# Side-chain recognition between a nanobody and a DUF433 protein

The target was a DUF433 domain-containing protein from Chloroflexota, possibly a single domain of it. Its site was largely helical, with hydrophobic surfaces set among charged and polar residues.

Target sequence: MQEKIMIPMYTYHLLQKRAKEMHATPDSMAETIIRLQLGSTKYIEQRPTSAGLQAYLRGTRVAVRHVAAFIKAGRTAEEITREDLPHLPISAIYEAVAYYYDHQEEIEAEIDANTSDAVHEQLRNMLSVEQFAHLTGQMA

Starting nanobody (VHH): QLQLVESGGGLVQAGGSLRLSCTASGSTGLSGWFRQGPGKEREFVAVIEWSGRIAYYVDSVKGRFTISRDNAKNTLYLQMNSLKSEDTAVYYCAARRNEFDTETYWGKGTRVTVSS

Modelled complex:
């Protein structure tokens, strides 16, 4: 069963050019691109947050930005699975790493936006209520 | 289990400097230093997040102490300058493995004595 969509001629020429480069038809190239951009992965989902949609490992509290942070700190996927996130399969970690490299601008922005909140959450568990409030300017 | 080992403590005269180190058995997230002076409760000194970009300090050490980390060596540092007798304490390294771990891990401590 097939449906049709209408696209501008400029967009069609982009598809045609790419399809020729890949030894494919424009229709198969469009399907490939659309599936890659809109399709779900085995482990990654887009999750609503107060800051918009963010990429997470499905069914967990682990975001792609968390895995990316470990990679940026010099950890390998094997070290992350063994030492940092031992309840996740290594295939999920590799998928998160792949997602990060394909969406670096997105994930870097998420890292920057969440660093302060992550630090504050951990500090609440390490400090007295008074010390936390003084240090961060926030009520515990 | 994450193991933390402090070193670099010792005796120093007021106005002097000392550098503490803490080596972890694995990677860490939020990490920091606490201290316990004679007859006092353990108090927060400084903390630094995993990337080294954000650090917090207790007011009494701001401008004198600098926390830093070397993730390739799994090592946390505390550079202590302009030391005062009030800084005399056992200094403890503390770390969480990541933001998902509910446990804070502690070292055995290293003694710093600041003579007047």
């Amino acid at each position: 069963m097939q449906e049709k969509i209408m696209i501008p001629m400029y967009t069609y020429h982009l598809l045609q050019k790419r399809a020729k480069e890949m030894h494919a038809t424009p229709d198969s190239m469009a399907e490939t691109i659309i599936r890659l951009q809109l399709g779900s992965t085995k482990y990654i989902e887009q999750r609503p947050t107060s800051a918009g949609l963010q990429a997470y490992l499905r069914g967990t509290r682990v975001a792609v930005r968390h895995v990316a942070a470990f990679i940026k700190a010099g950890r390998t996927a094997e070290e992350i699975t063994r030492e940092d996130l031992p309840h996740l399969p290594i295939s999920a970690i590799y998928e998160a790493v792949a997602y990060y490299y394909d969406h670096q601008e997105e994930i870097e922005a998420e890292i920057d936006a969440n660093t302060s909140d992550a630090v504050h959450e951990q500090l609440r568990n390490m400090l007295s209520v008074e010390q936390f409030a003084h240090l961060t300017g926030q009520m515990a | 289990q994450l193991q933390l080992v402090e070193s670099g403590g010792g005796l120093v005269q007021a106005g002097g400097s000392l550098r503490l180190s803490c080596t972890a058995s694995g990677s860490t997230g939020l990490s920091g230093w606490f201290r316990q002076g004679p007859g006092k409760e353990r108090e927060f000194v400084a903390v630094i997040e995993w990337s080294g970009r954000i650090a917090y300090y207790v007011d009494s050490v701001k401008g004198r102490f600098t926390i830093s980390r070397d993730n390739a060596k799994n090592t946390l540092y505390l550079q202590m300058n302009s030391l005062k007798s009030e800084d005399t304490a056992v200094y403890y390294c503390a770390a969480r493995r990541n933001e998902f771990d509910t446990e804070t891990y502690w070292g055995k401590g290293t003694r710093v004595t600041v003579s007047s």

All structures and effects described here came from comparing computed models, and none was measured. Residues are numbered sequentially along each chain, without an antibody scheme. Each round mutated the template, meaning the best binder so far.

## Round 1: R97K and F100H

Once R97K and F100H were made, the predicted interaction was severely undermined. Binder R97 had hydrogen-bonded to the backbone of target E83, while binder F100 lay against target R61, V62, H66 and L85. The variant could not be placed reliably, and neither mutation could be blamed alone.

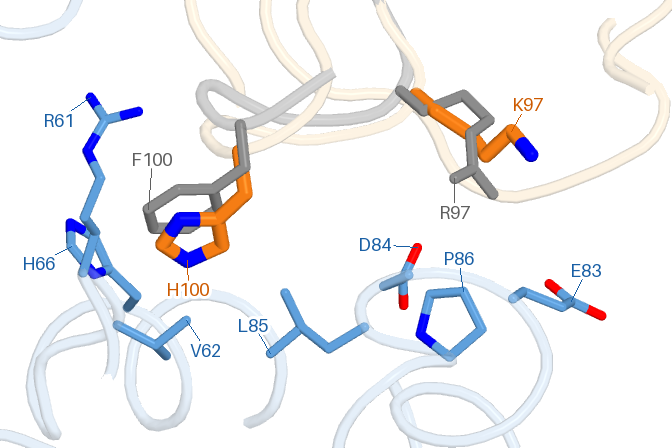
R97K and F100H overlaid on the template's pose near target R61, V62, H66, E83 and L85, with old side chains gray, new ones orange and target residues blue. In every panel, a dashed line is a polar contact in that particular model; some don't hold up in repeat predictions, and the text doesn't count them.

## Round 2: E99T and F100Y

As a variant of the template, E99T with F100Y was a far weaker predicted binder. Binder E99 had hydrogen-bonded to target H66 and touched target Q122. Threonine removed reach and charge, while tyrosine added a hydroxyl to the neighbouring ring, but no dependable pose showed the consequences.

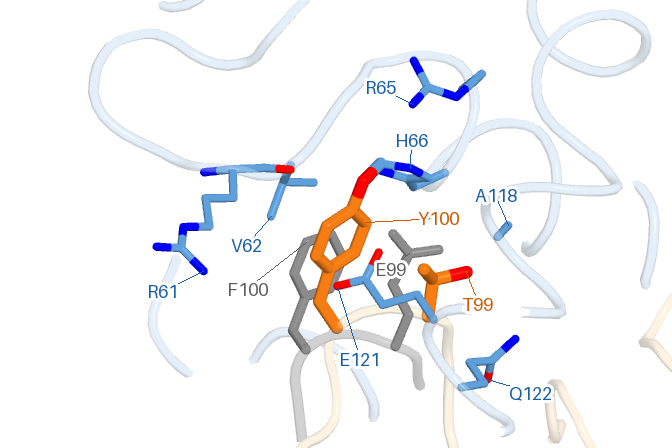
E99T and F100Y beside target R61, V62, H66 and Q122.

## Round 3: R96S

In this binder, R96S reduced predicted binding. The arginine had rested on target Q122 and M126. Serine was probably too short to cover that surface, although its placement remained uncertain.

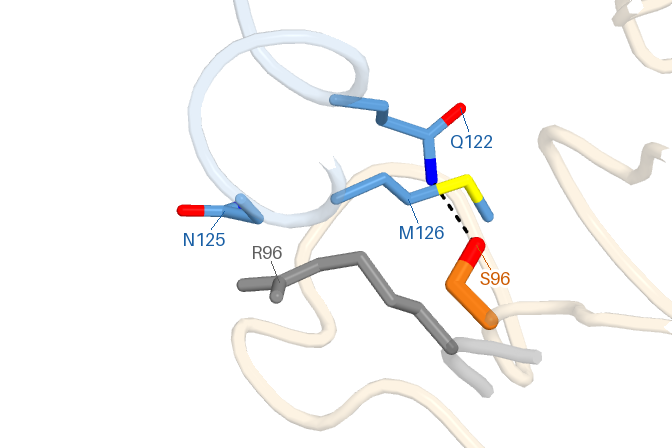
R96S beside target Q122, N125 and M126.

## Round 4: F100N

The modelled interaction of the F100N variant lost much of the template's strength. Its geometry was unresolved, but the loss suggested that a small polar amide could not replace a phenyl ring against target V62 and L85.

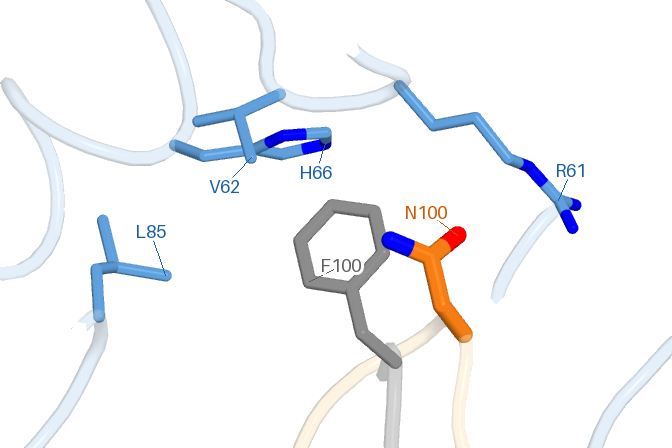
F100N among target R61, V62, H66 and L85.

## Round 5: G29N

With G29N, the nanobody was predicted to bind more readily. Glycine had made no consistent contact, whereas asparagine lay against target Q122 and hydrogen-bonded to it. Amides can both donate and accept hydrogen bonds, which plausibly suited this pairing. Binder I54 also gained contact with target S116, and G29N entered the template.

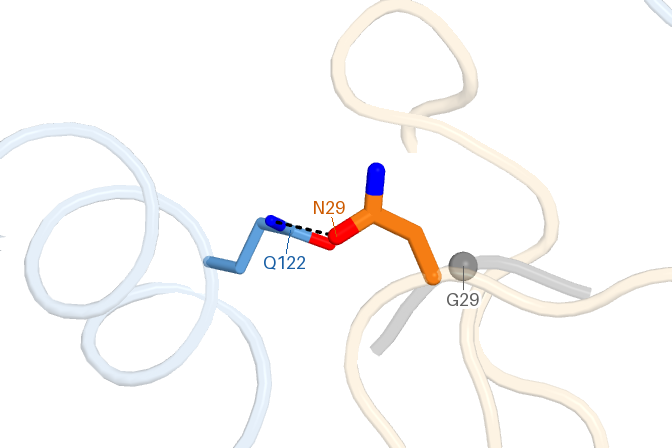
G29N beside target Q122.

## Round 6: R96N

With R96N, computed binding went down. Asparagine only grazed target Q122 and M126, and a new backbone hydrogen bond from binder N98 to target Q122 did not compensate. As with serine, lost reach was a likely cause.

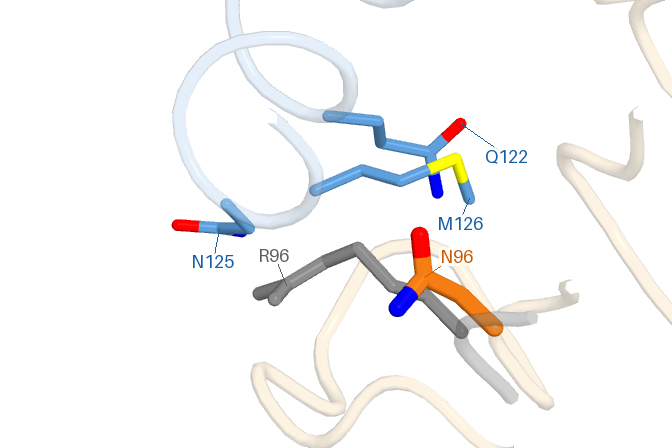
R96N near target Q122, N125 and M126.

## Round 7: N29V and R96H

Once N29V and R96H were introduced, the predicted interaction weakened. Valine gave up the hydrogen bond to target Q122 and touched target F70 instead. Histidine bonded to target Q122 and met target N125 and M126, but binder E49 left target T115. The new contacts evidently did not offset the losses, though neither mutation's share was isolated.

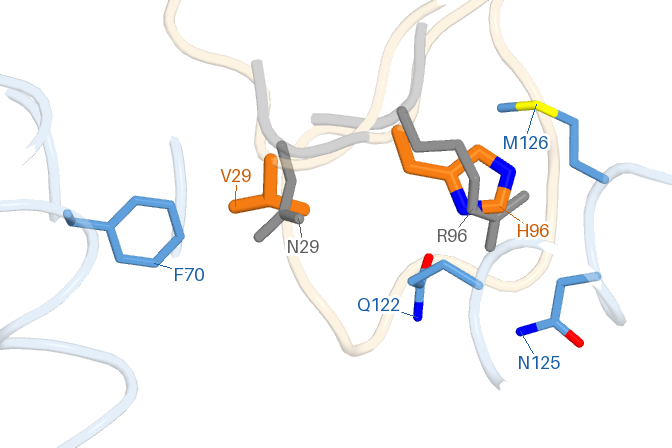
N29V and R96H with target F70, Q122, N125 and M126.

## Round 8: S27V and F100Y

The variant carrying S27V and F100Y was a weaker predicted binder than the template. Valine traded serine's hydrogen bonds to target R75 for packing across target F70, A73 and R75. Tyrosine retained target R61, V62 and H66 but lost L85, perhaps because its hydroxyl fitted poorly there. Either change could have been responsible.

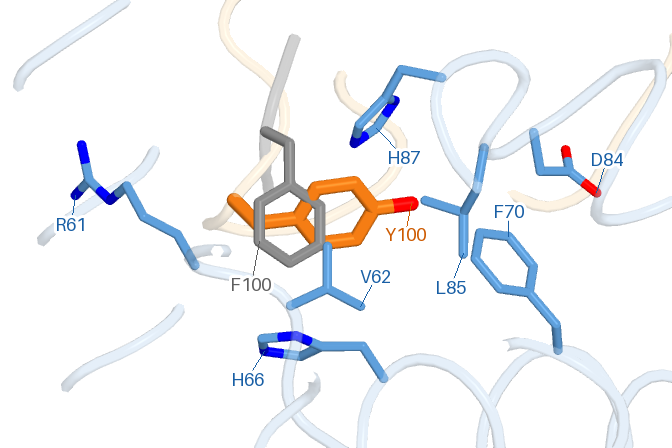
F100Y among target R61, V62, H66 and L85.

## Round 9: T28D and F100D

In this binder, T28D with F100D sharply reduced predicted binding. Binder T28 had only brushed target R75, and the variant had no trustworthy pose. Replacing a well-packed ring with a carboxylate seemed the likelier cause, given F100N, although T28D was not tested alone.

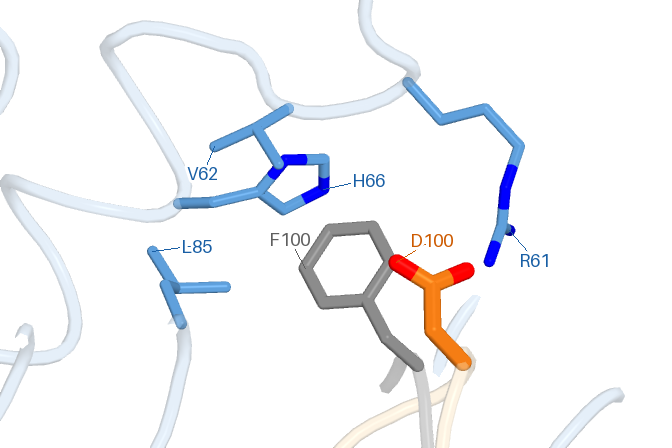
F100D overlaid on the template's pose among target R61, V62, H66 and L85.

## Round 10: R97P

The modelled interaction of the R97P variant lost strength against the template. The hydrogen bond to the backbone of target E83 disappeared, leaving a glancing contact with target F70. Proline lacks hydrogen-bond donors and restricts the backbone, and either property may have mattered.

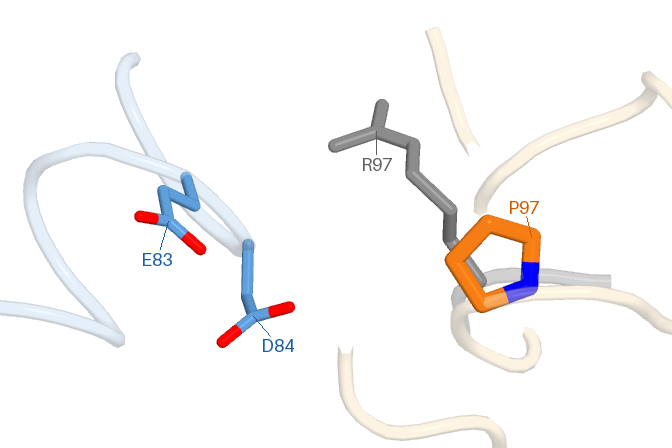
R97P near target E83 and D84.

## Round 11: W50Y

Carrying W50Y, the nanobody was expected to bind about as before. Tryptophan had covered target A69, K72 and A73, while tyrosine merely skimmed the latter two. Binder S27 also lost a hydrogen bond to target R75. The contacts did not explain this tolerance, and the template kept tryptophan.

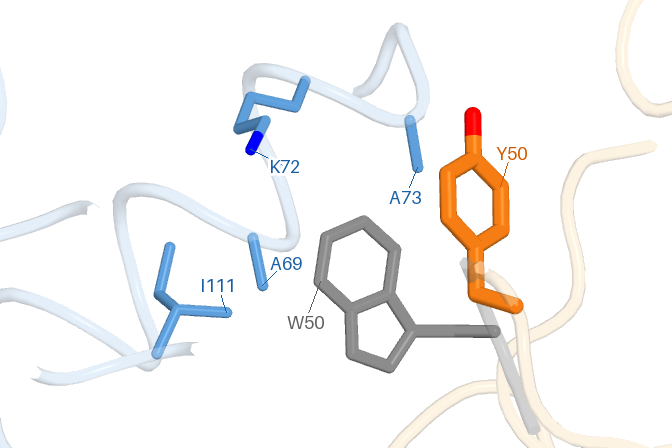
W50Y near target A69, K72, A73 and I111.

## Round 12: D101S

With D101S, computed binding went up. Neither residue touched the target consistently, so the effect was probably indirect. Binder R97 exchanged its bond to the backbone of target E83 for a salt bridge with target E79 and packing against target R75 and E83. Removing a nearby negative charge may have freed the arginine to reposition. D101S joined G29N in the template.

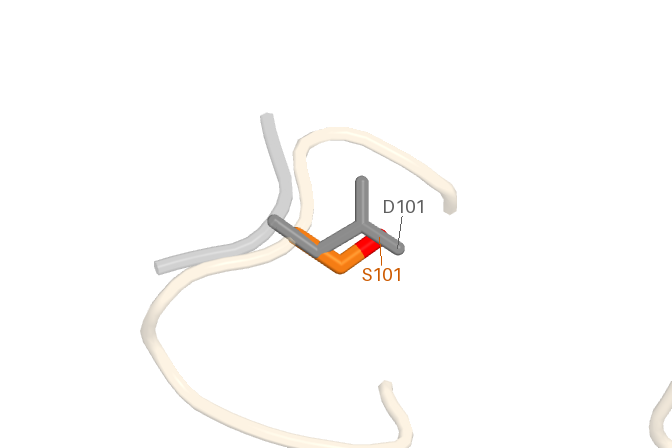
D101S, with no target residue close enough to be drawn.

## Round 13: W50V and R97L

Once W50V and R97L were made, the predicted interaction was greatly weakened. Valine lost the tryptophan's contacts and scarcely reached target I111 and T115. Leucine settled against target F70 and A73 but could not reproduce arginine's salt bridges with target E79 and D84. Binder S27 also parted from target R75. Lost charge pairing and lost bulk may both have contributed.

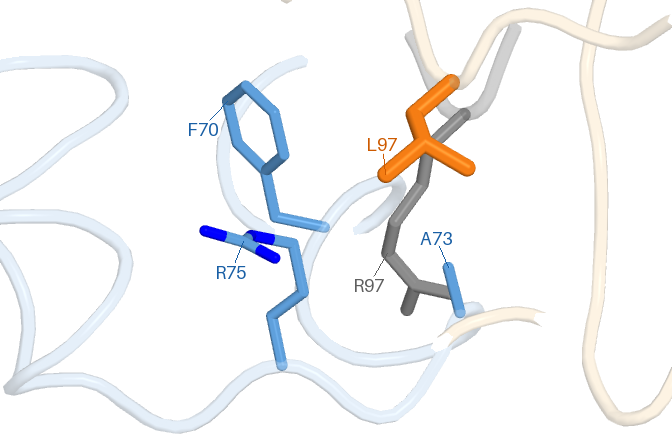
R97L near target F70, A73 and R75, with the template overlaid on the new pose.

## Round 14: E99V

As a variant of the template, E99V was a weaker predicted binder. The glutamate now lay against target Q122, close to the like-charged target E121. Valine removed that apparent repulsion but made only faint contacts, and binder R97 lost its salt bridge with target E79.

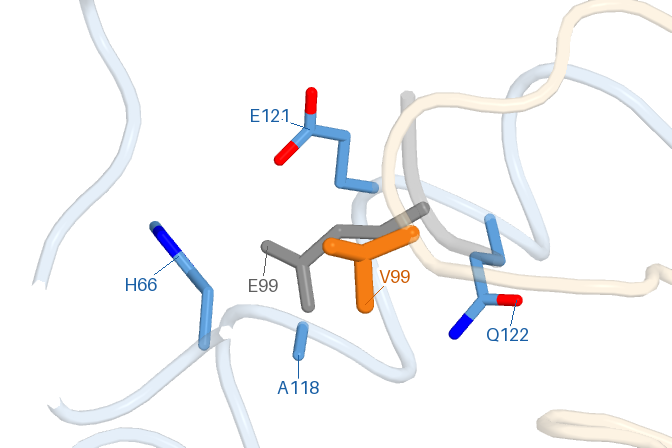
E99V near target H66, A118, E121 and Q122.

## Round 15: E99T

In this binder, E99T greatly reduced predicted binding. Threonine contacted target A118 and Q122, while binder R97 switched its salt bridge from target E79 to E83 and lost packing against target R75 and D84. Valine and threonine, both uncharged and β-branched, may each have disturbed the loop presenting that arginine. The contacts did not clearly explain why threonine cost more.

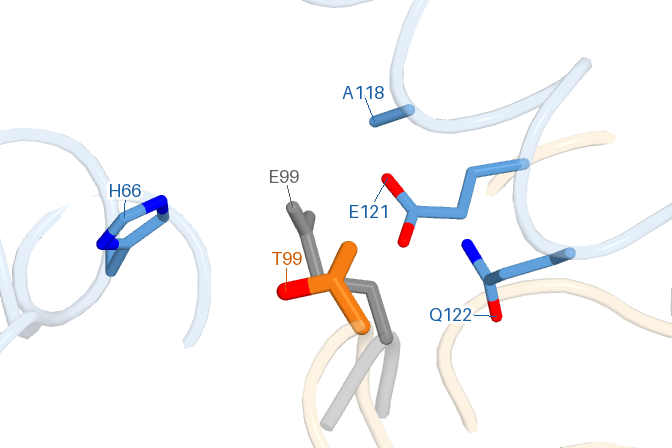
E99T near target H66, A118, E121 and Q122.

## Round 16: A55T and N98S

The modelled interaction of the variant with A55T and N98S gained strength over the template. Binder position 55 made no lasting contact before or after. Serine kept asparagine's contact with target F70 but lost its hydrogen bond to target D84. Elsewhere, binder S27, N29 and I54 gained packing against target A73, Q122 and V119 respectively, while some packing against target A69, R75 and D84 lapsed. The gain may have reflected a resettling of the interface and could not be assigned to either mutation. Both were kept.

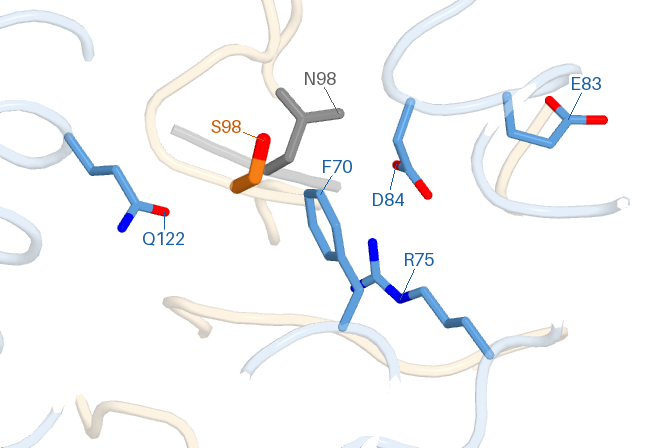
N98S with target F70, R75, E83, D84 and Q122.

## The final design and the target's preferences

The best design carried G29N, A55T, N98S and D101S, and was predicted to bind far better than the start, with a confidently modelled interface.

Final sequence: QLQLVESGGGLVQAGGSLRLSCTASGSTNLSGWFRQGPGKEREFVAVIEWSGRITYYVDSVKGRFTISRDNAKNTLYLQMNSLKSEDTAVYYCAARRSEFSTETYWGKGTRVTVSS

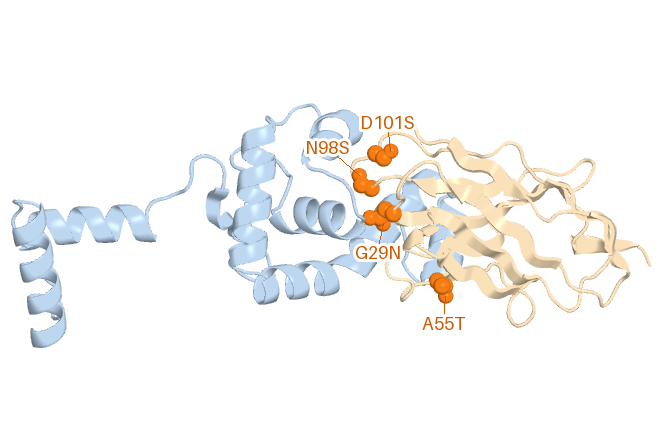
The final complex, with the target pale blue, the binder pale orange and side chains differing from the start as orange spheres.

The predictions favored phenylalanine at binder position 100, against target R61, V62, H66 and L85. They also favored arginine at binder position 96, long enough to span target Q122 and M126, and at binder position 97, paired with target E79 and D84. Asparagine suited binder position 29, where it hydrogen-bonded to target Q122. In the binder, glutamate at 99 and serine at 101 were preferred, apparently for indirect reasons, while T55 and S98 were supported only as a pair.

Binder L30, F34, F44, V47 and Y56 covered the hydrophobic surface formed by target V119, L123, M126, L127 and L135, although none was varied. Binder position 50 accepted either tryptophan or tyrosine. The models disfavored binders with polar or charged replacements at 100, shorter side chains at 96, proline at 97, or valine or threonine at 99.